# Reshaping a minibinder along a strand of a DUF922 protein

An arginine juts from a strand of our target, a DUF922 domain-containing protein from an Acidobacteriota bacterium. Around it gather a glutamate, a phenylalanine and another arginine, all from a 78-residue minibinder.

Target sequence: MTSHFLSGYPKDLQWSDFTSKETPPVKGYTAFTYTTYTETRRVVKKSEDGDYFLCTKLTIAVNVDKAKSWVLKSAKSKELLKHEQGHFDIVGIAAKHVLEIISSEQAETKAGLYKKIQKAYRKAQKMIDNINESYDTETDHGLDTGNQILWNERLAKWKKNGLSWQIK

Starting binder: MSAKEFAEAFIELLRKASAEEKNELVKDEEFKEAVEYLKDKGLITAYKSEEKNLFGHPYLYISVNNGDEDETFVMVLF

The predicted pose of the binder on its target:
Amino acid sequence: MTSHFLSGYPKDLQWSDFTSKETPPVKGYTAFTYTTYTETRRVVKKSEDGDYFLCTKLTIAVNVDKAKSWVLKSAKSKELLKHEQGHFDIVGIAAKHVLEIISSEQAETKAGLYKKIQKAYRKAQKMIDNINESYDTETDHGLDTGNQILWNERLAKWKKNGLSWQIK
Amino acid sequence: MSAKEFAEAFIELLRKASAEEKNELVKDEEFKEAVEYLKDKGLITAYKSEEKNLFGHPYLYISVNNGDEDETFVMVLF
């Protein structure tokens, strides 16, 4: 029996979550959501029959780094906040995906299991980077209203059905 | 208090702490001293990642091995 926990997601962002005093002049950006996830606890055990090892408890925390997240005061709007919510949700969706992948991993050795876990994390981060790049490119950082709506629908589907993305 | 009893209290503290609380605990000098003491007693292992992750910070891994079970806690070193 396994027990896995994801904290910090879902969460509705508010502009009060964007507290960085620095708003670096990054072309095309009027806000930046710095979101991370971190494994905080992992328990690995041998199966009851002794044939394999598995991760029986895994805790992942999704966090907004408020001190690194920023918004230009003049650019605050409900529409921009919704766009930034998308960046946060992408990380949360990926964290949930990797938690589910790791919960099903097994290996004959602890070392083998740790390698599979590491691979899952590396793949998830690569997916996050690629999704975020496509998200901002296609939505023009939230300014392309039509494409923002399509992405909002895509994210809603991923929240219900799980992440489905091929790196481009 | 025996070293084993201290180790159990230390590990229970880590189990109860949130991710944010654990990341703050690693800055405390008493926490650092406890880690070194328990390492010296062979009751935990502790490993600091020398490679920075995507977030620009190394991690501290603290593990307890009880035969076929490994329990690992991960904290960000800001």

That target arginine is R41, and the binder's third strand runs alongside it, forming backbone hydrogen bonds with target T40, R42 and V44. Each candidate below makes substitutions in the running best, initially this starting binder. All structures and binding effects here are computed predictions, not bench measurements.

## Candidate 1: R15Y

Problem: R15, in the binder's first helix, rests against target R41 despite their shared positive charge. Is R15Y an improvement or a regression?

Solution: A large predicted regression, with no reliable placement on the target. Removing a like-charge pair sounds helpful, and the contacts don't explain the loss.

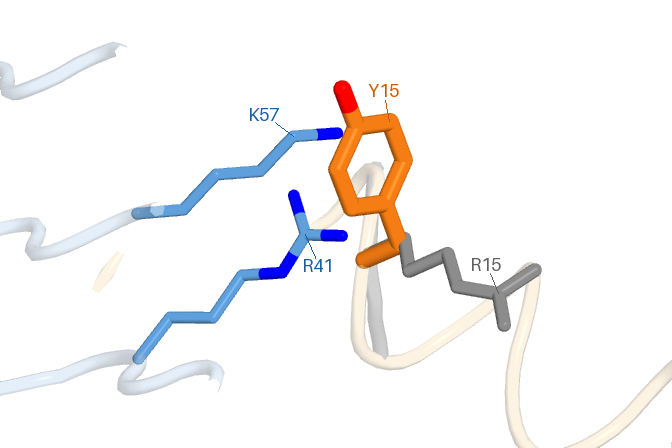
R15Y overlaid on the earlier pose near target R41 and K57, with the old side chain gray, the new one orange and target residues blue. The close-ups each come from a single predicted structure, whose polar contacts are dashed; only those that persist from model to model count as bonds in the text.

## Candidate 2: E20M

Problem: E20, in the binder's second helix, makes no consistent target contact. With E20M, would the binder hold on more firmly?

Solution: No, far less firmly, according to the prediction. The binding position becomes uncertain, for reasons the contacts don't reveal.

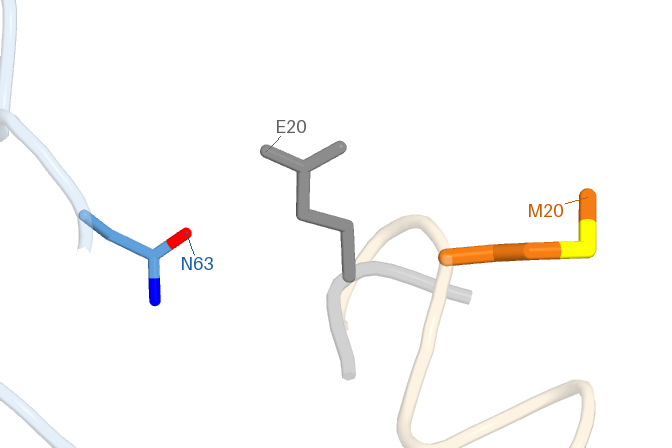
E20M with target N63.

## Candidate 3: E20Q and L54F

Problem: Neither binder E20 nor the binder's loop residue L54 steadily touches the target. Should E20Q with L54F be avoided?

Solution: Not necessarily; the pair is predicted to be neutral, and is not kept. Neither new side chain finds a lasting partner, which may be why little changes.

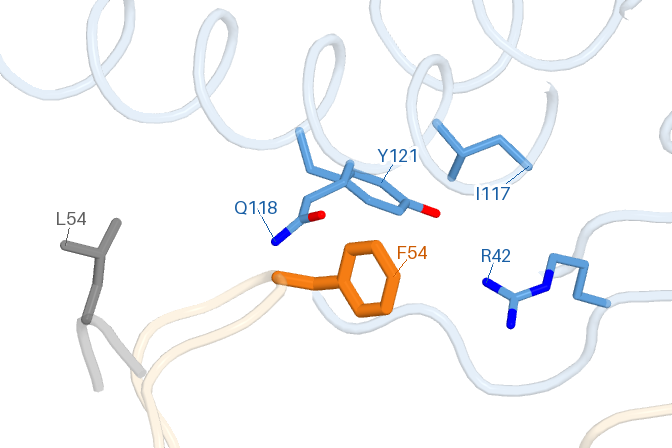
L54F, with the old binder overlaid on the new pose, near target R42, I117, Q118 and Y121.

## Candidate 4: V74D

Problem: V74, on the binder's third strand, nestles against target E39 and T40 and pairs with the T40 backbone. Does V74D compromise binding?

Solution: Yes, predicted binding is badly compromised, and no convincing complex emerges. The aspartate's negative charge plausibly repels E39.

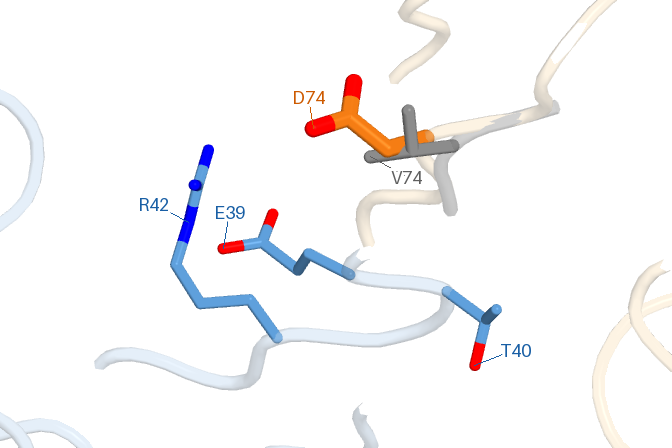
V74D overlaid on the earlier pose, with target E39, T40 and R42.

## Candidate 5: R15E and F55Y

Problem: Binder R15 leans on target R41, while binder loop residue F55 only grazes target Y34, T36, Y37, K68 and Q125. Suppose we swap in R15E and F55Y. Is that an upgrade?

Solution: No, a steep computed downgrade, with no dependable binding position. Glutamate might have attracted R41, yet both candidates that replace R15 fare poorly. Here its effect cannot be separated from that of F55Y.

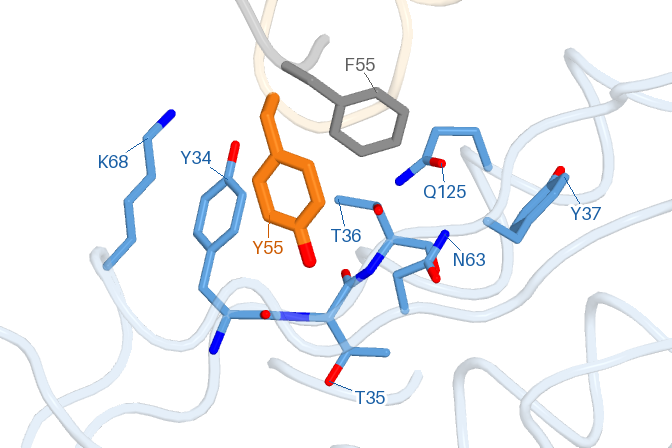
F55Y overlaid on the earlier pose, with target Y34, T35, T36, Y37, N63, K68 and Q125.

## Candidate 6: D68Q

Problem: Binder loop residue D68 lies against target K46, making a salt bridge and a backbone hydrogen bond. Is D68Q a step forward or back?

Solution: A long step back in predicted binding. The interface is no longer well defined, possibly because neutral glutamine cannot keep the salt bridge.

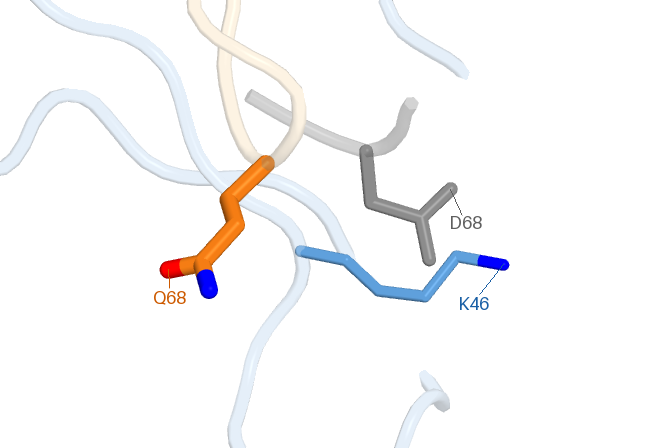
D68Q overlaid on the earlier pose, with target K46.

## Candidate 7: F73W

Problem: F73, on the binder's third strand, sits against target R41. Would F73W give a firmer grip?

Solution: No, the modelled grip is about as firm as before, so F73 stays. W73 still meets R41, and binder F55 gains contact with target T38 and E39. Either aromatic ring seems an adequate surface for the arginine.

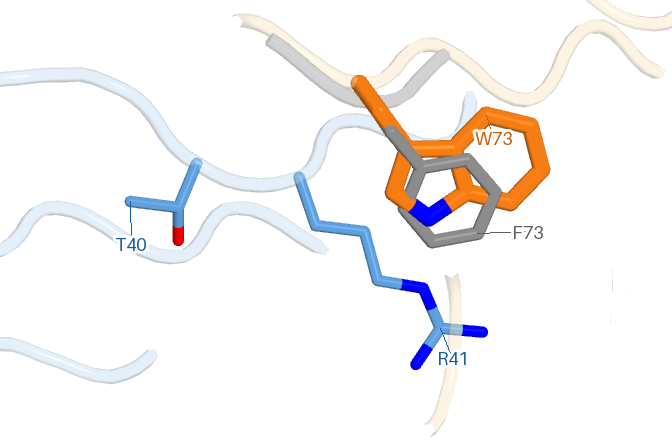
F73W with target T40 and R41.

## Candidate 8: E71Y

Problem: Binder E71, on the same strand, forms a salt bridge with target R41 and touches target V43. Should E71Y be avoided?

Solution: Yes, predicted binding drops sharply, and the binder's placement is unresolved. Tyrosine's ring probably cannot make up for the lost charge pair.

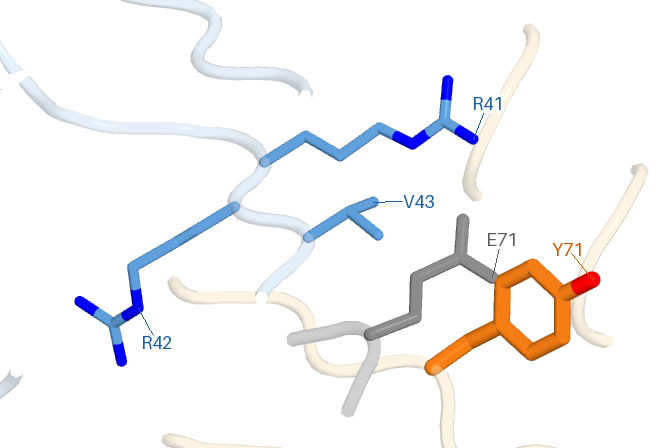
E71Y overlaid on the earlier pose, with target R41, R42 and V43.

## Candidate 9: E71K

Problem: E71K reverses the charge of that same partner of target R41. Does it compromise binding?

Solution: Yes, severely in the prediction, which finds no trustworthy arrangement. Lysine likely turns attraction into repulsion, and both substitutions at binder position 71 point to a need for negative charge.

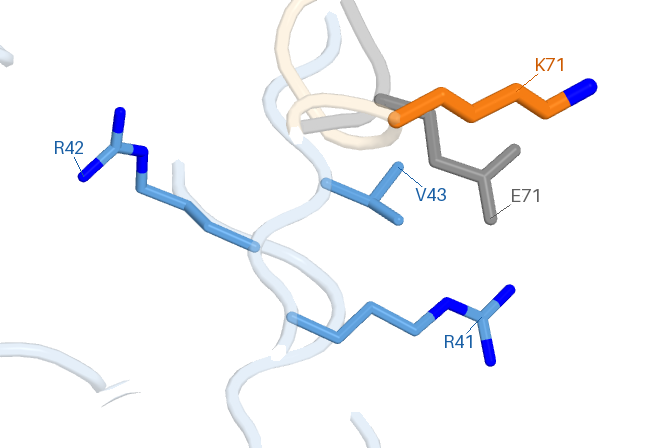
E71K overlaid on the earlier pose, with target R41, R42 and V43.

## Candidate 10: E69R

Problem: E69, early in the binder's third strand, contacts target V43 and K45. Suppose it becomes arginine. Would E69R be an upgrade?

Solution: No, a major predicted downgrade, leaving the complex in doubt. A positive side chain may be unwelcome beside K45.

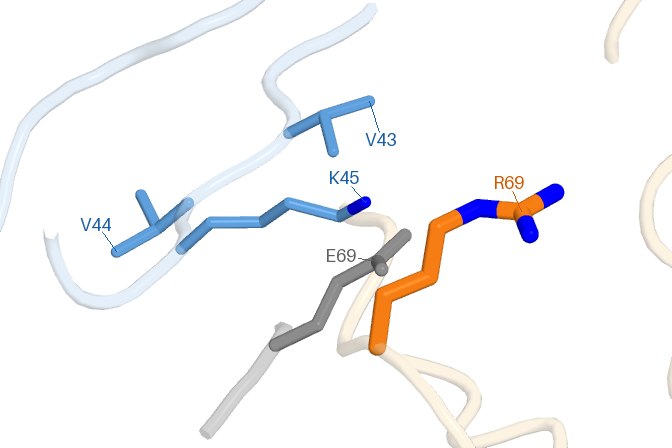
E69R with target V43, V44 and K45.

## Candidate 11: D68E and V74L

Problem: Binder D68 pairs with target K46, and binder V74 touches target E39 and T40. Are D68E and V74L together an improvement or a regression?

Solution: A large computed regression, without a clear docking position. Both substitutions keep their chemistry but add length, so fit may be the trouble, though either could be responsible.

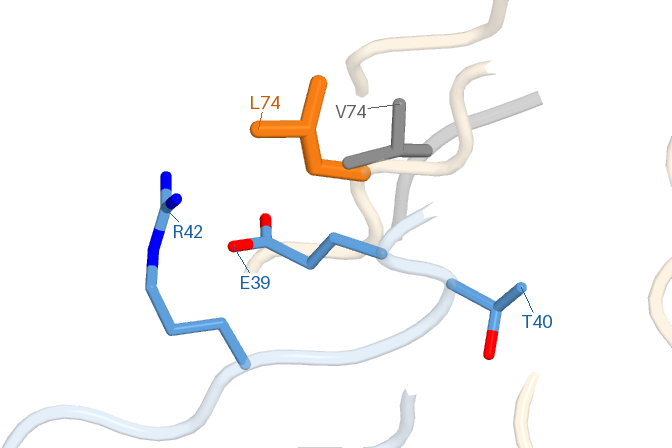
V74L overlaid on the earlier pose, with target E39, T40 and R42.

## Candidate 12: T72I

Problem: T72, on the binder's third strand, meets target R42 only through a backbone hydrogen bond. With T72I, would the binder hold on more firmly?

Solution: Yes, it is predicted to, and this becomes the running best. I72 keeps the backbone bond and settles against target R42 and Y114. Binder D68 gains contact with target F53 but loses its backbone bond to target K46. Isoleucine probably suits the nonpolar surface offered by the arginine's stem and the tyrosine's ring.

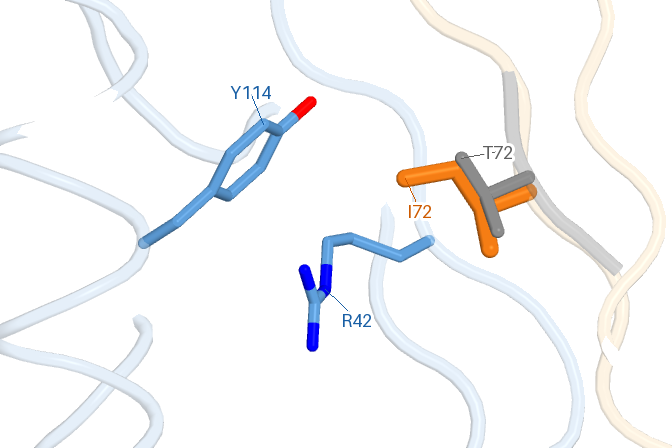
T72I with target R42 and Y114.

## Candidate 13: N53G and V74N

Problem: Binder loop residue N53 has no regular target partner, while binder V74 lies against target E39 and T40. Suppose we add N53G and V74N. Is that an upgrade?

Solution: Yes, a large predicted upgrade, and both join T72I in the running best. N74 keeps the T40 backbone pairing and hydrogen-bonds to the side chain and backbone of E39. G53 makes no steady contact, but nearby binder H57 now touches target T36 and hydrogen-bonds to target T38 and the Y37 backbone.

Unlike aspartate, asparagine can donate hydrogen bonds to E39 without repelling it, while glycine may let the loop settle. Neither substitution is tested alone, so the credit cannot be divided.

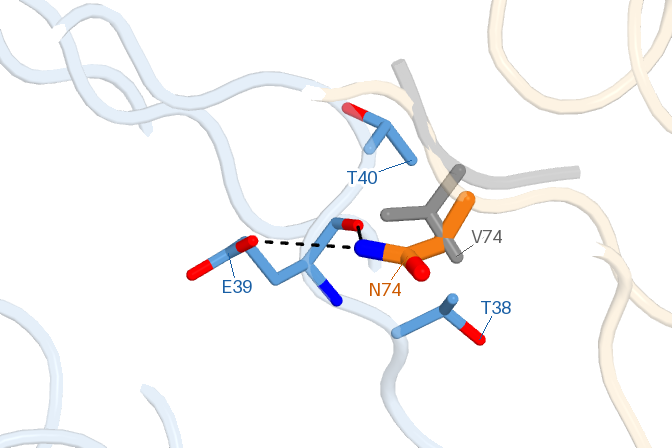
V74N with target T38, E39 and T40.

## Candidate 14: E69D

Problem: In the running best, binder E69 rests on target K45. Should the shortening substitution E69D be avoided?

Solution: Not necessarily; computed binding is about level, and E69 stays. D69 still touches K45, and a backbone hydrogen bond to target K110 passes from binder G67 to D68. Alongside E69R, this suggests that charge matters more than reach here.

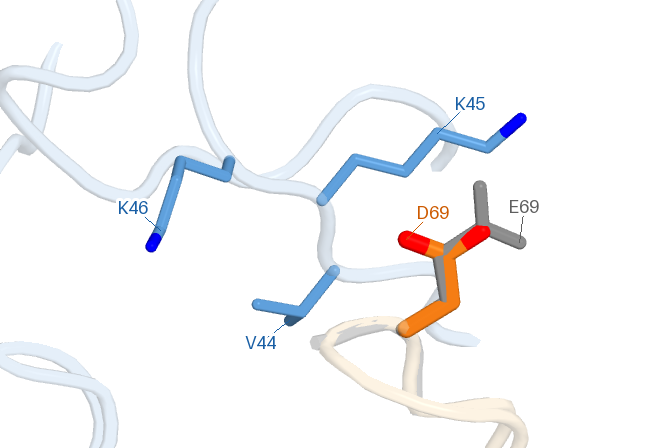
E69D with target V44, K45 and K46.

## Candidate 15: D70N and F73Y

Problem: D70, on the binder's third strand, pairs with the backbone of target V44. It also lies against target K110 and Y114, with a salt bridge to the first and a hydrogen bond to the second. Binder F73 touches target R41. Do D70N and F73Y compromise binding?

Solution: Yes, predicted binding falls a long way, and neither is kept. N70 retains the hydrogen bonds but loses the salt bridge and its close fit against K110 and Y114. Y73 still meets R41, while binder D68 leaves target F53. The lost charge is a plausible cause, but F73Y may contribute.

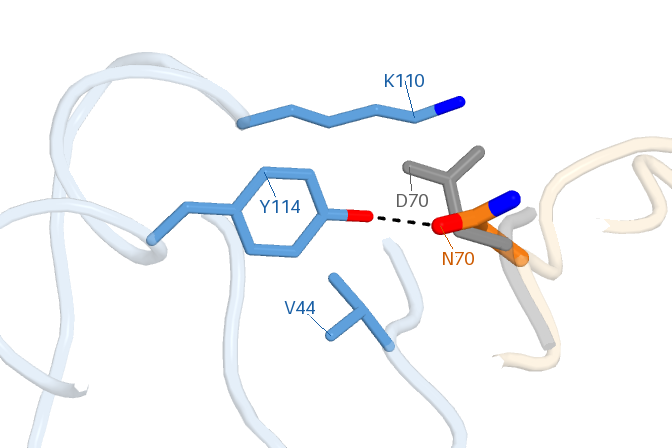
D70N with target V44, K110 and Y114.

## The final design: N53G, T72I and V74N

Candidate 13 is the overall best, predicted to bind far better than the starting design and modelled with a confident interface.

Final binder: MSAKEFAEAFIELLRKASAEEKNELVKDEEFKEAVEYLKDKGLITAYKSEEKGLFGHPYLYISVNNGDEDEIFNMVLF

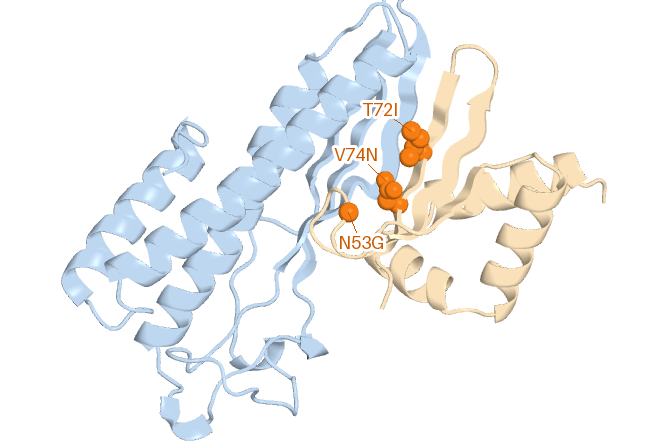
The final complex, with the target pale blue, the binder pale orange and the side chains changed by N53G, T72I and V74N as orange spheres.

## What this target wants

The predictions favor a binder strand that pairs with the backbone of target T40, R42 and V44 and answers the surrounding positive charges with acids. Binder D68 meets target K46, D70 meets K110, and E71 meets R41, while either acid serves at binder position 69, beside target K45.

Along that binder strand, they favor a branched hydrophobic residue at 72 against target R42 and Y114, and phenylalanine or tryptophan at 73 against target R41. A neutral hydrogen-bond donor at 74 suits target E39, at least together with glycine at binder position 53. Binder L54, F55, H57 and V76 extend the final interface over target T36 to E39, Q118 and Y121.

The predictions argue against neutralizing or reversing the interface acids, placing an acid at binder position 74, or lengthening 68 and 74 together. They also favor keeping binder R15 and avoiding methionine at 20, although the contacts explain neither preference.